Interviewer: What are the two starting sequences?

The target, an ABM domain-containing protein from Nitrososphaeria: MKKNLTHIRFVKHNRVYYQKQAKRAEAVKLLLEFFSRIEGKVKGMRGYAIMDGIEDQEYESIILTFWENKEDMDTFYKPDNKLLTDLVERLKPLFEQMPRRESYSMIEFKV

The binder, an antibody Fv: VH: QVQLQESGPGLVAPSQSLSITCTVSGFTFKRYIDNWVRQPPGKGLEWLGMIQDNGKISYNSALKSRLSISKDNSKSQVFLKMNSLHTDDTARYYCARFASFKKHYWGQGTTLTVSS VL: DIVLTQSPASLSASVGETVTITCRASGNIVGFLAWYQQKQGKSPQLLVYYASKLADGVPSRFSGSGSGTQYSLKINSLQPEDFGSYYCQHSDDTSLTFGGGTKLEIK

A model of the two together, with the target as the first chain:
């Protein structure tokens, strides 16, 4: 199924650190539920990826969100976005450290 | 057993530069953020900047033009440099390593006096 | 950037009293708030993380609460060793800020 892979111009990279493997597994479940609930309902969001770390990154995950434009991405990550802050409240007990967020411009995405 | 120790010059003249070294020992965590914090006599804590384990640096925006943070992982050292010192920069300077929300390690601090 | 407004700036209380210190954030910080105690001449010591979780070894007479933009630290039944300064603190991955501090003096 090809879901909005065109028009991806920006990516938010979220690196998350969990207390242990079981906490990471619990977080992945909450994240899958969240993204399923919001699918097609967030302006400018074109997709997401949830990746668990392997080897030396065993308690980490990366969550990417894909965006058509920077303005919609920035709006989603504002501190007053209740949709995101409610998710973070549920995830917070699972975190070992504050998530690290970085923004990127998409140069090329090829499959 | 985790120990942080600041080492600095103690007394510096105005317009000169400050260099402080934080040496970390007994630390075994993979992920952390190192912070520099200062405290003028009788005043509150002021954050200066941070450096992540991956080398990413962020500064207090009000002081950014005068600050430089770096590290040497092979020596377990973090460095703070501040240029163009004023007497207002007189303070106790701390390094602090945050390994998690509940694991915060502070040095004892080193005093800098900026005086003619 | 988040600004933390802490009150009161100073406070006098007797042993056995209960005191409350407040911290207001300029935006929703989702409970990512810590409280520190700093005794004179010493480094800051973590008391509370996640707004309400006690750090290891902290007596149960300390409690933190709050959500969104409003947070507080409560000290029940003050002891002589509780005098000193208290700071709220928030950080994300690129910034850190402290409240202005509260100096607690024991009468």
């Amino acid at each position: 199924m090809k879901k909005n892979l065109t028009h991806i111009r920006f990516v938010k990279h979220n690196r998350v650190y969990y207390q242990k493997q079981a906490k990471r597994a619990e977080a992945v479940k909450l994240l899958l539920e969240f993204f399923s609930r919001i699918e097609g309902k967030v302006k400018g969001m074109r997709g997401y990826a949830i990746m668990d770390g392997i080897e030396d990154q065993e308690y980490e995950s990366i969550i990417l969100t894909f965006w058509e434009n920077k303005e919609d991405m920035d709006t989603f990550y504002k501190p007053d976005n209740k949709l995101l802050t409610d998710l973070v409240e549920r995830l917070k007990p699972l975190f070992e450290q504050m998530p690290r967020r970085e923004s990127y411009s998409m140069i090329e995405f090829k499959v | 057993q985790v120990q942080l120790q600041e080492s600095g010059p103690g007394l510096v003249a105005p317009s000169q530069s400050l260099s402080i070294t934080c040496t970390v020992s007994g630390f075994t965590f993979k992920r952390y953020i190192d912070n520099w914090v200062r405290q003028p006599p009788g005043k509150g804590l002021e954050w200066l900047g941070m450096i992540q384990d991956n080398g990413k640096i962020s500064y207090n925006s009000a002081l950014k033009s005068r600050l430089s943070i770096s590290k040497d992982n092979s020596k377990s050292q973090v460095f703070l440099k501040m240029n163009s010192l004023h007497t207002d920069d007189t303070a106790r300077y701390y390094c602090a390593r945050f390994a998690s929300f509940k694991k915060h390690y502070w040095g004892q601090g080193t005093t800098l006096t900026v005086s003619s | 950037d988040i600004v933390l407004t802490q009150s009161p700036a100073s406070l006098s209380a007797s042993v056995g009293e209960t005191v409350t210190i407040t911290c207001r954030a300029s935006g929703n910080i989702v409970g990512f708030l810590a409280w520190y105690q700093q005794k004179q001449g010493k480094s800051p010591q973590l008391l509370v993380y996640y707004a309400s979780k006690l750090a290891d070894g902290v007596p149960s007479r300390f409690s933190g609460s709050g959500s969104g933009t409003q947070y507080s630290l409560k000290i029940n039944s003050l002891q002589p060793e509780d005098f000193g300064s208290y700071y709220c603190q928030h950080s994300d991955d690129t910034s850190l800020t402290f409240g202005g501090g509260t100096k607690l003096e024991i009468k």

And where do they meet?

Designer: Mainly along the target's Lys92 to Glu102, which runs from a helix through a loop into a strand. VH also reaches target Tyr17, Asp56 and Glu60, while VL lies against the helix. Numbering is sequential along each chain. All structures and outcomes here are predicted, not measured.

Interviewer: The first round pairs VH S100K with VL F32I. What happens?

Designer: It ranks far worse than the start. VH Ser100 in CDR-H3 rests against target Glu96, and VL Phe32 in CDR-L1 covers a largely hydrophobic patch of target Val88, Lys92, Phe95 and Met98. Losing the ring may be costly, but the variant has no reliable placement, so neither mutation can be singled out.

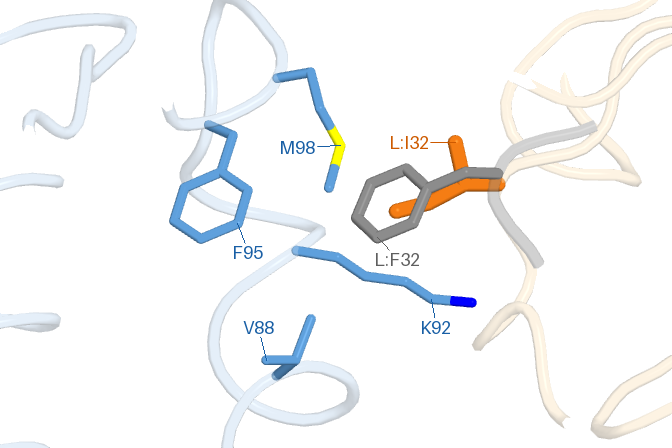
VL F32I beside Val88, Lys92, Phe95 and Met98, with the old side chain gray, the new orange and target residues blue. These views use one predicted model apiece and draw its polar contacts as dashes; the text counts only contacts that most of the models share.

Interviewer: What about VH K30N and Y32E, in CDR-H1?

Designer: Computed binding is about level, so the start remains the current lead. VH Asn30 drops lysine's hydrogen bond to the target's Asp56 backbone. VH Glu32 loses a backbone hydrogen bond to target Arg100, but neighbouring VH Arg31 picks one up, which may compensate.

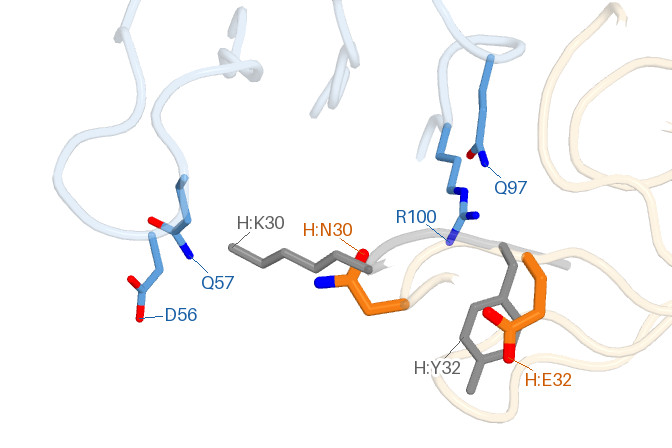
VH K30N and Y32E with target Asp56, Gln57, Gln97 and Arg100.

Interviewer: And VL N28Q with V30I, in CDR-L1?

Designer: Predicted affinity falls sharply. VL Asn28 only grazes target Pro79 and Thr85, whereas VL Val30 sits against the target helix at Thr85, Val88 and Glu89. Each mutation adds just a carbon. Crowding is possible, but the variant's position is too uncertain to show a cause.

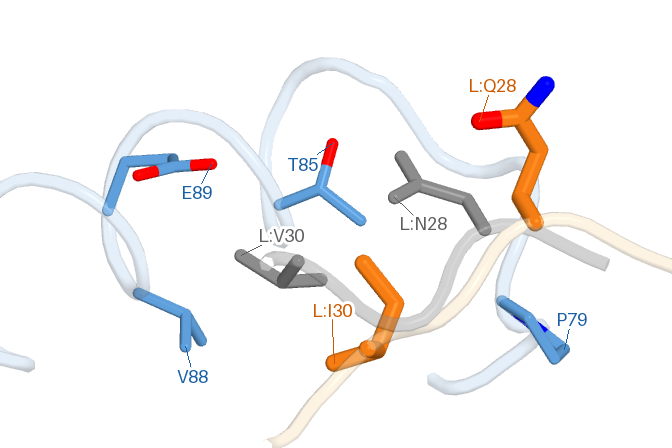
VL N28Q and V30I laid onto the earlier design's pose, near target Pro79, Thr85, Val88 and Glu89.

Interviewer: How do VH K56R and VL N28R fare?

Designer: They rank better and give a new current lead. In CDR-H2, VH Arg56 keeps lysine's salt bridge to target Glu102 and adds a hydrogen bond to the Arg101 backbone. VL Arg28 hydrogen-bonds to target Thr85 and the Pro79 backbone. Arginine's reach and hydrogen-bond donors plausibly help at either site.

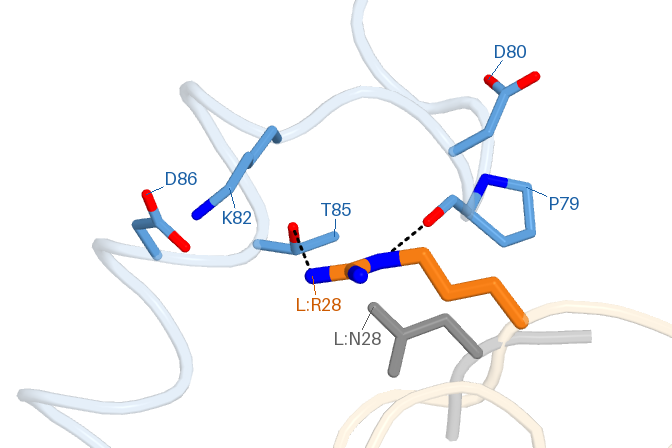
VL N28R near target Pro79, Asp80 and Thr85.

Interviewer: What of VH S100R and F101H, in CDR-H3?

Designer: That pair scores far below the current lead. VH Ser100 touches target Glu96, and VH Phe101 lies along Glu96 to Met98, bonding to Glu96 backbone to backbone. A bulky charge beside a more polar ring may disturb that fit, though no dependable complex emerges to confirm it.

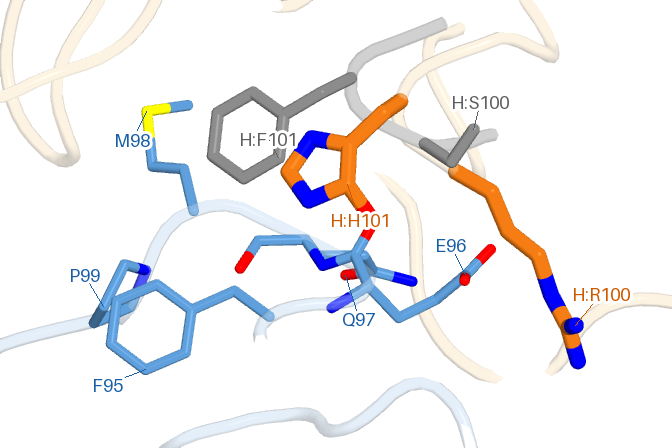
VH S100R and F101H beside target Phe95 to Pro99.

Interviewer: And VH D53N with VL Y50A?

Designer: Computed binding goes down steeply. Neutral asparagine cannot keep VH Asp53's salt bridge to target Arg100. In CDR-L2, alanine lacks the ring that VL Tyr50 lays on target Lys92 and the hydroxyl for bonding to the target backbone. Either loss could matter, but the model cannot place this variant with confidence.

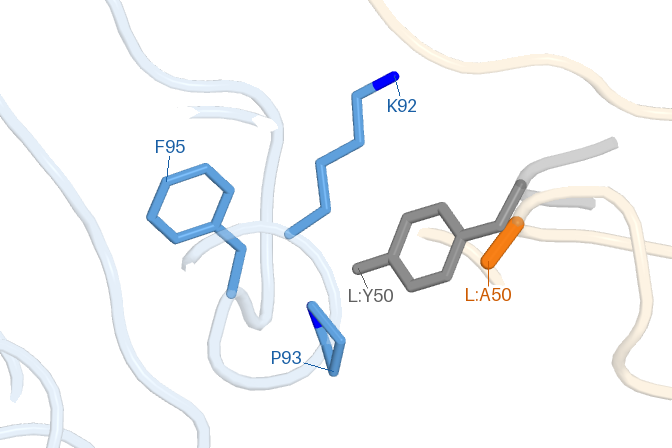
VL Y50A with target Lys92, Pro93 and Phe95.

Interviewer: What do VH Q52E and VL R28H do?

Designer: The result is far inferior by the score. VH Gln52 in CDR-H2 leans on and hydrogen-bonds to target Arg100, so glutamate looks reasonable, though it puts an acid beside VH Asp53. Histidine may be too short for VL Arg28's bonds to target Pro79 and Thr85. Without a trustworthy structure, both explanations are guesses.

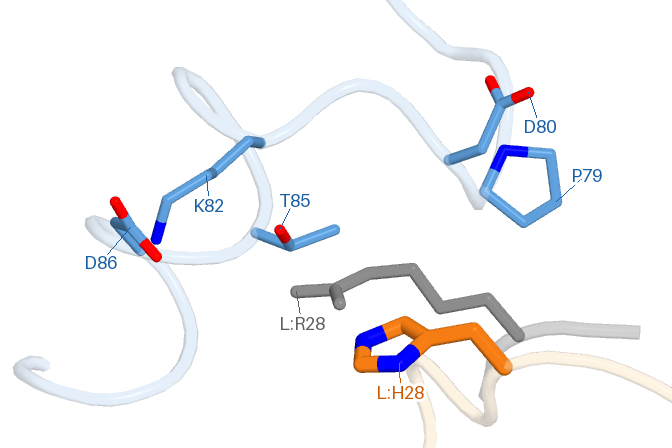
VL R28H near target Pro79, Asp80 and Thr85.

Interviewer: How about VH F101I with VL R28L?

Designer: Predicted affinity rises, and this becomes the current lead. VH Ile101 keeps the backbone bond to target Glu96, while its packing shifts from Met98 toward Phe95. VL Leu28 trades hydrogen bonds for packing against target Pro79 and Asp80. VL Val30 leaves target Val88 and Glu89 for Pro79, and VL Phe32 gains Pro99. The new nonpolar fit may outweigh the losses, which include VH Arg31's backbone bond to target Gln97.

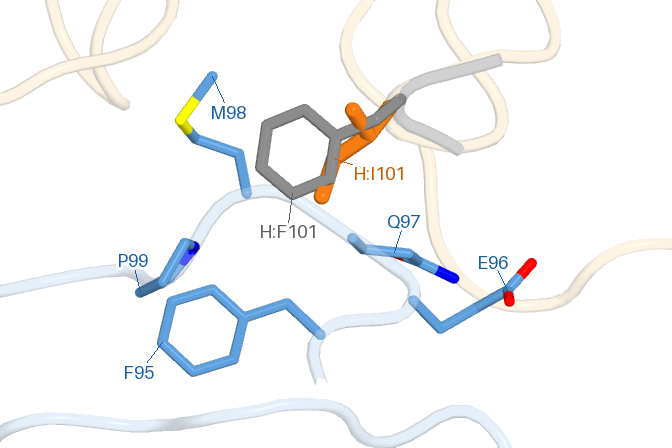
VH F101I beside target Phe95 to Pro99.

Interviewer: And VH R31W with VL Y50I?

Designer: This scores above the current lead and replaces it. VH Arg31 has a salt bridge to target Glu60 but sits near the like-charged Arg15. Tryptophan removes that repulsion and spreads over target Tyr17, Tyr59, Glu60, Glu96 and Gln97, hydrogen-bonding to Glu60 and, through its backbone, Gln97. VL Ile50 gives up tyrosine's hydrogen bond but nestles against target Lys92 and Pro93. Broader packing probably helps, though the mutations' shares are unknown.

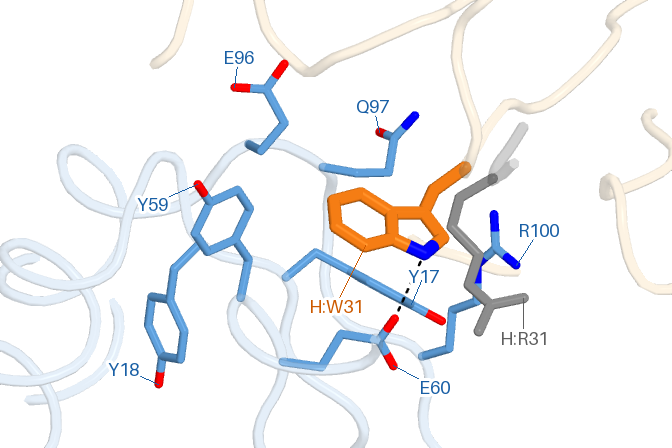
VH R31W among target Tyr17, Tyr59, Glu60, Glu96 and Gln97.

Interviewer: What comes of VH D53E and I101T?

Designer: The design ranks far worse. VH Glu53 retains the salt bridge to target Arg100. VH Thr101 keeps its backbone bond but stops packing against target Phe95 and Glu96, suggesting it is too small or polar. VL Ile50 also loses its packing, and VH Tyr32 its backbone bond to target Arg100.

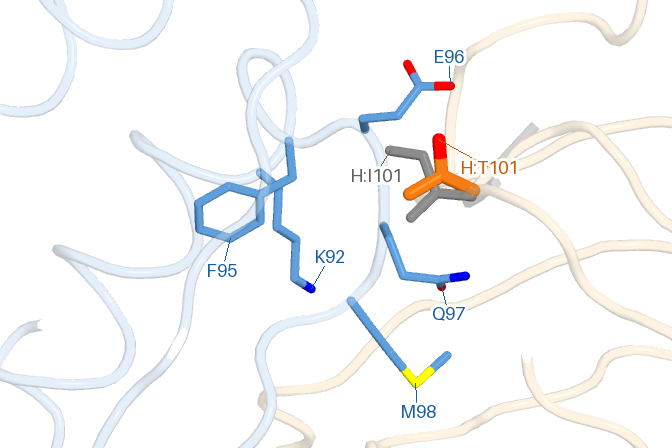
VH I101T with target Lys92 and Phe95 to Met98.

Interviewer: And VH F98Y with VL F32M?

Designer: Predicted affinity falls a long way. In CDR-H3, the backbone bond to target Gln97 passes from VH position 98 to Ala99, leaving the tyrosine without lasting contact. VL Phe32 spans target Lys92, Phe95, Met98 and Pro99, but methionine holds only Met98, perhaps because a flexible chain covers less than a flat ring. VH Trp31's hydrogen bond to target Glu60 goes too.

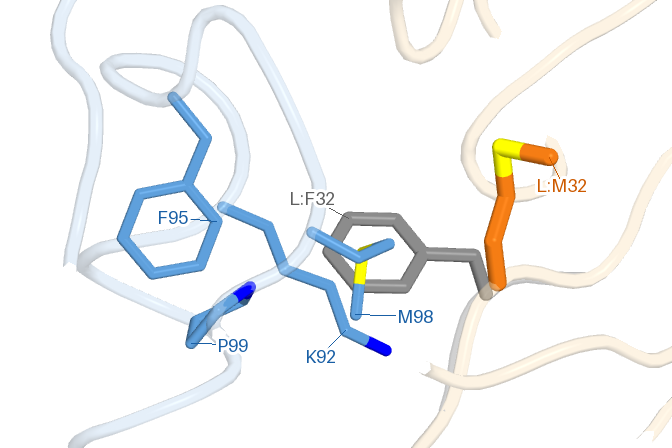
VL F32M with target Lys92, Phe95, Met98 and Pro99.

Interviewer: What about VH S100G and VL D93G?

Designer: They score well below the current lead, a large drop. VH Gly100 merely brushes target Glu96. In CDR-L3, VL Gly93 loses aspartate's contact with target Arg100 and its hydrogen bond to the Arg101 backbone. Glycine may also loosen both loops, and a new salt bridge from VH Lys103 to target Glu96 is apparently not enough.

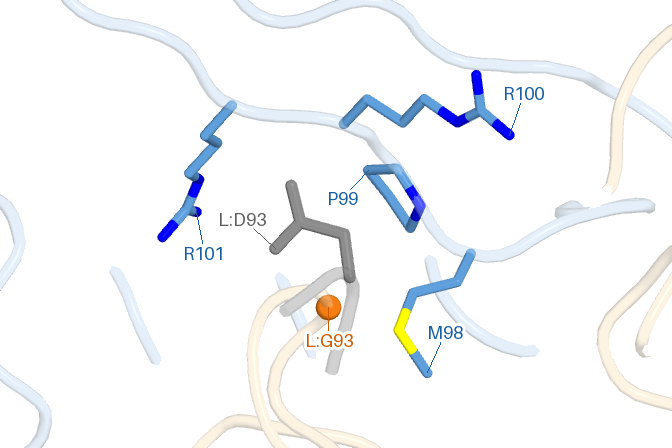
VL D93G beside target Met98 to Arg101.

Interviewer: How does the round with VH W31L and Q52W go?

Designer: Computed binding goes down. VH Leu31 retains only target Tyr17 and Gln97. VH Trp52 lies against target Gln97, Met98 and Arg100, but lacks glutamine's hydrogen bond to Arg100. The added packing seems not to repay the lost coverage and polar bonds.

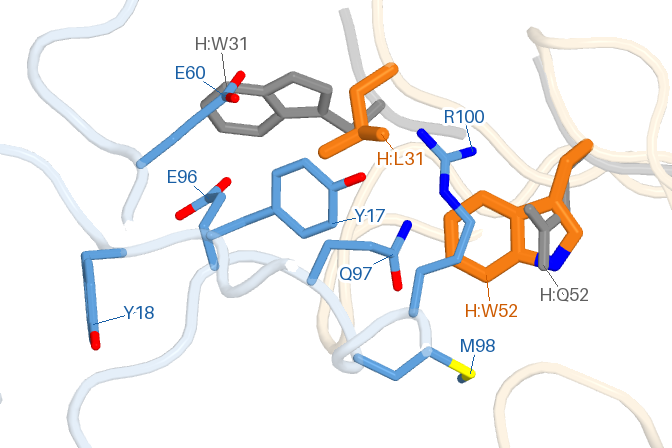
VH W31L and Q52W near target Tyr17, Glu60, Gln97, Met98 and Arg100.

Interviewer: And VH W31N with VL I50P?

Designer: By the score, it is greatly inferior. VH Asn31, like leucine, reaches only target Tyr17 and Gln97, which suggests size matters there. VL Pro50 lets go of target Lys92 and Pro93, possibly because proline constrains the loop.

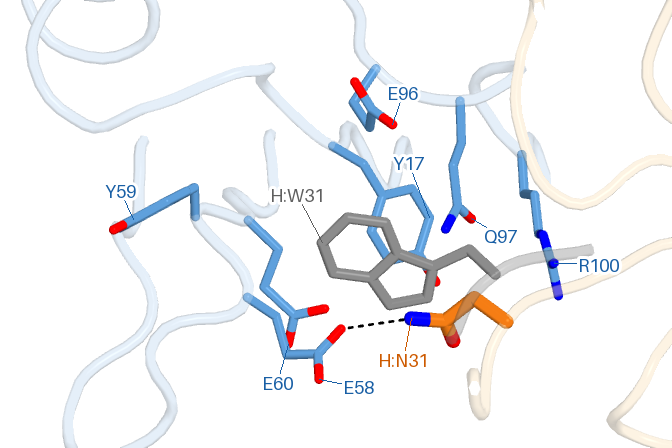
VH W31N among target Tyr17, Tyr59, Glu60, Glu96 and Gln97.

Interviewer: What happens with VH D53E and N54D?

Designer: That ranks worse. VH Glu53 again pairs with target Arg100, while VH Asp54 loses asparagine's faint touch there. Backbone bonds from VH Trp31 to target Gln97 and from VH Tyr32 to target Arg100 disappear, so extra length or charge in CDR-H2 may displace CDR-H1.

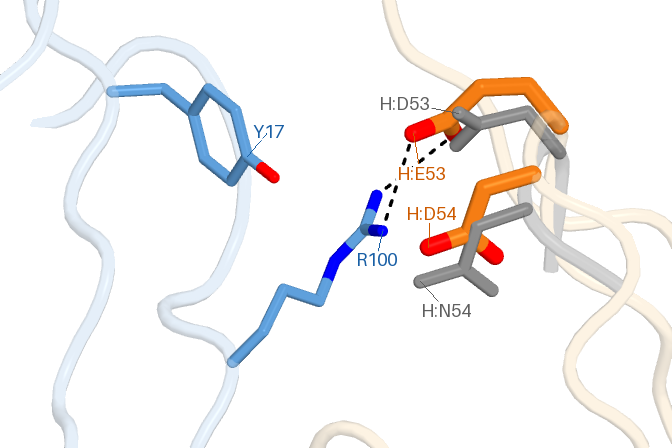
VH D53E and N54D with target Tyr17 and Arg100.

Interviewer: Which design is best overall?

Designer: The one carrying VH R31W, K56R and F101I with VL N28L and Y50I. It ranks far better than the start, with a confidently predicted interface.

Its sequence: VH: QVQLQESGPGLVAPSQSLSITCTVSGFTFKWYIDNWVRQPPGKGLEWLGMIQDNGRISYNSALKSRLSISKDNSKSQVFLKMNSLHTDDTARYYCARFASIKKHYWGQGTTLTVSS VL: DIVLTQSPASLSASVGETVTITCRASGLIVGFLAWYQQKQGKSPQLLVYIASKLADGVPSRFSGSGSGTQYSLKINSLQPEDFGSYYCQHSDDTSLTFGGGTKLEIK

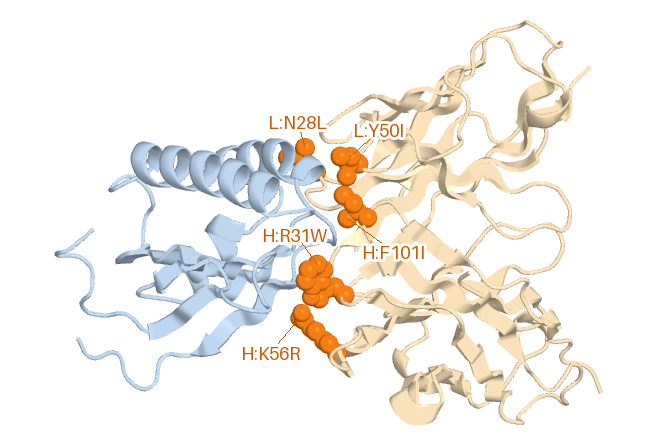
The final complex, with the target pale blue, the binder pale orange and side chains that differ from the start as orange spheres.

Interviewer: So what does this target want from a binder?

Designer: The predictions favor broad packing around the target's Phe95 to Pro99 loop: tryptophan at VH 31, reaching across to target Tyr17 and Glu60, a hydrophobic side chain such as isoleucine at VH 101, and an aromatic ring at VL 32. Aliphatic residues at VL 28 and 50 suit target Pro79 and Pro93. Around target Arg100 and Arg101, they favor polar partners: VH Gln52, Asp53 and Arg56, and VL Asp93.

They disfavor designs that shrink VH 31, make VH 101 polar, remove the VL 32 ring, replace VH Ser100 with a long basic residue, add acidity to CDR-H2, or put glycine or proline at contact positions. Because every mutation comes with a partner, each single-position preference remains an inference.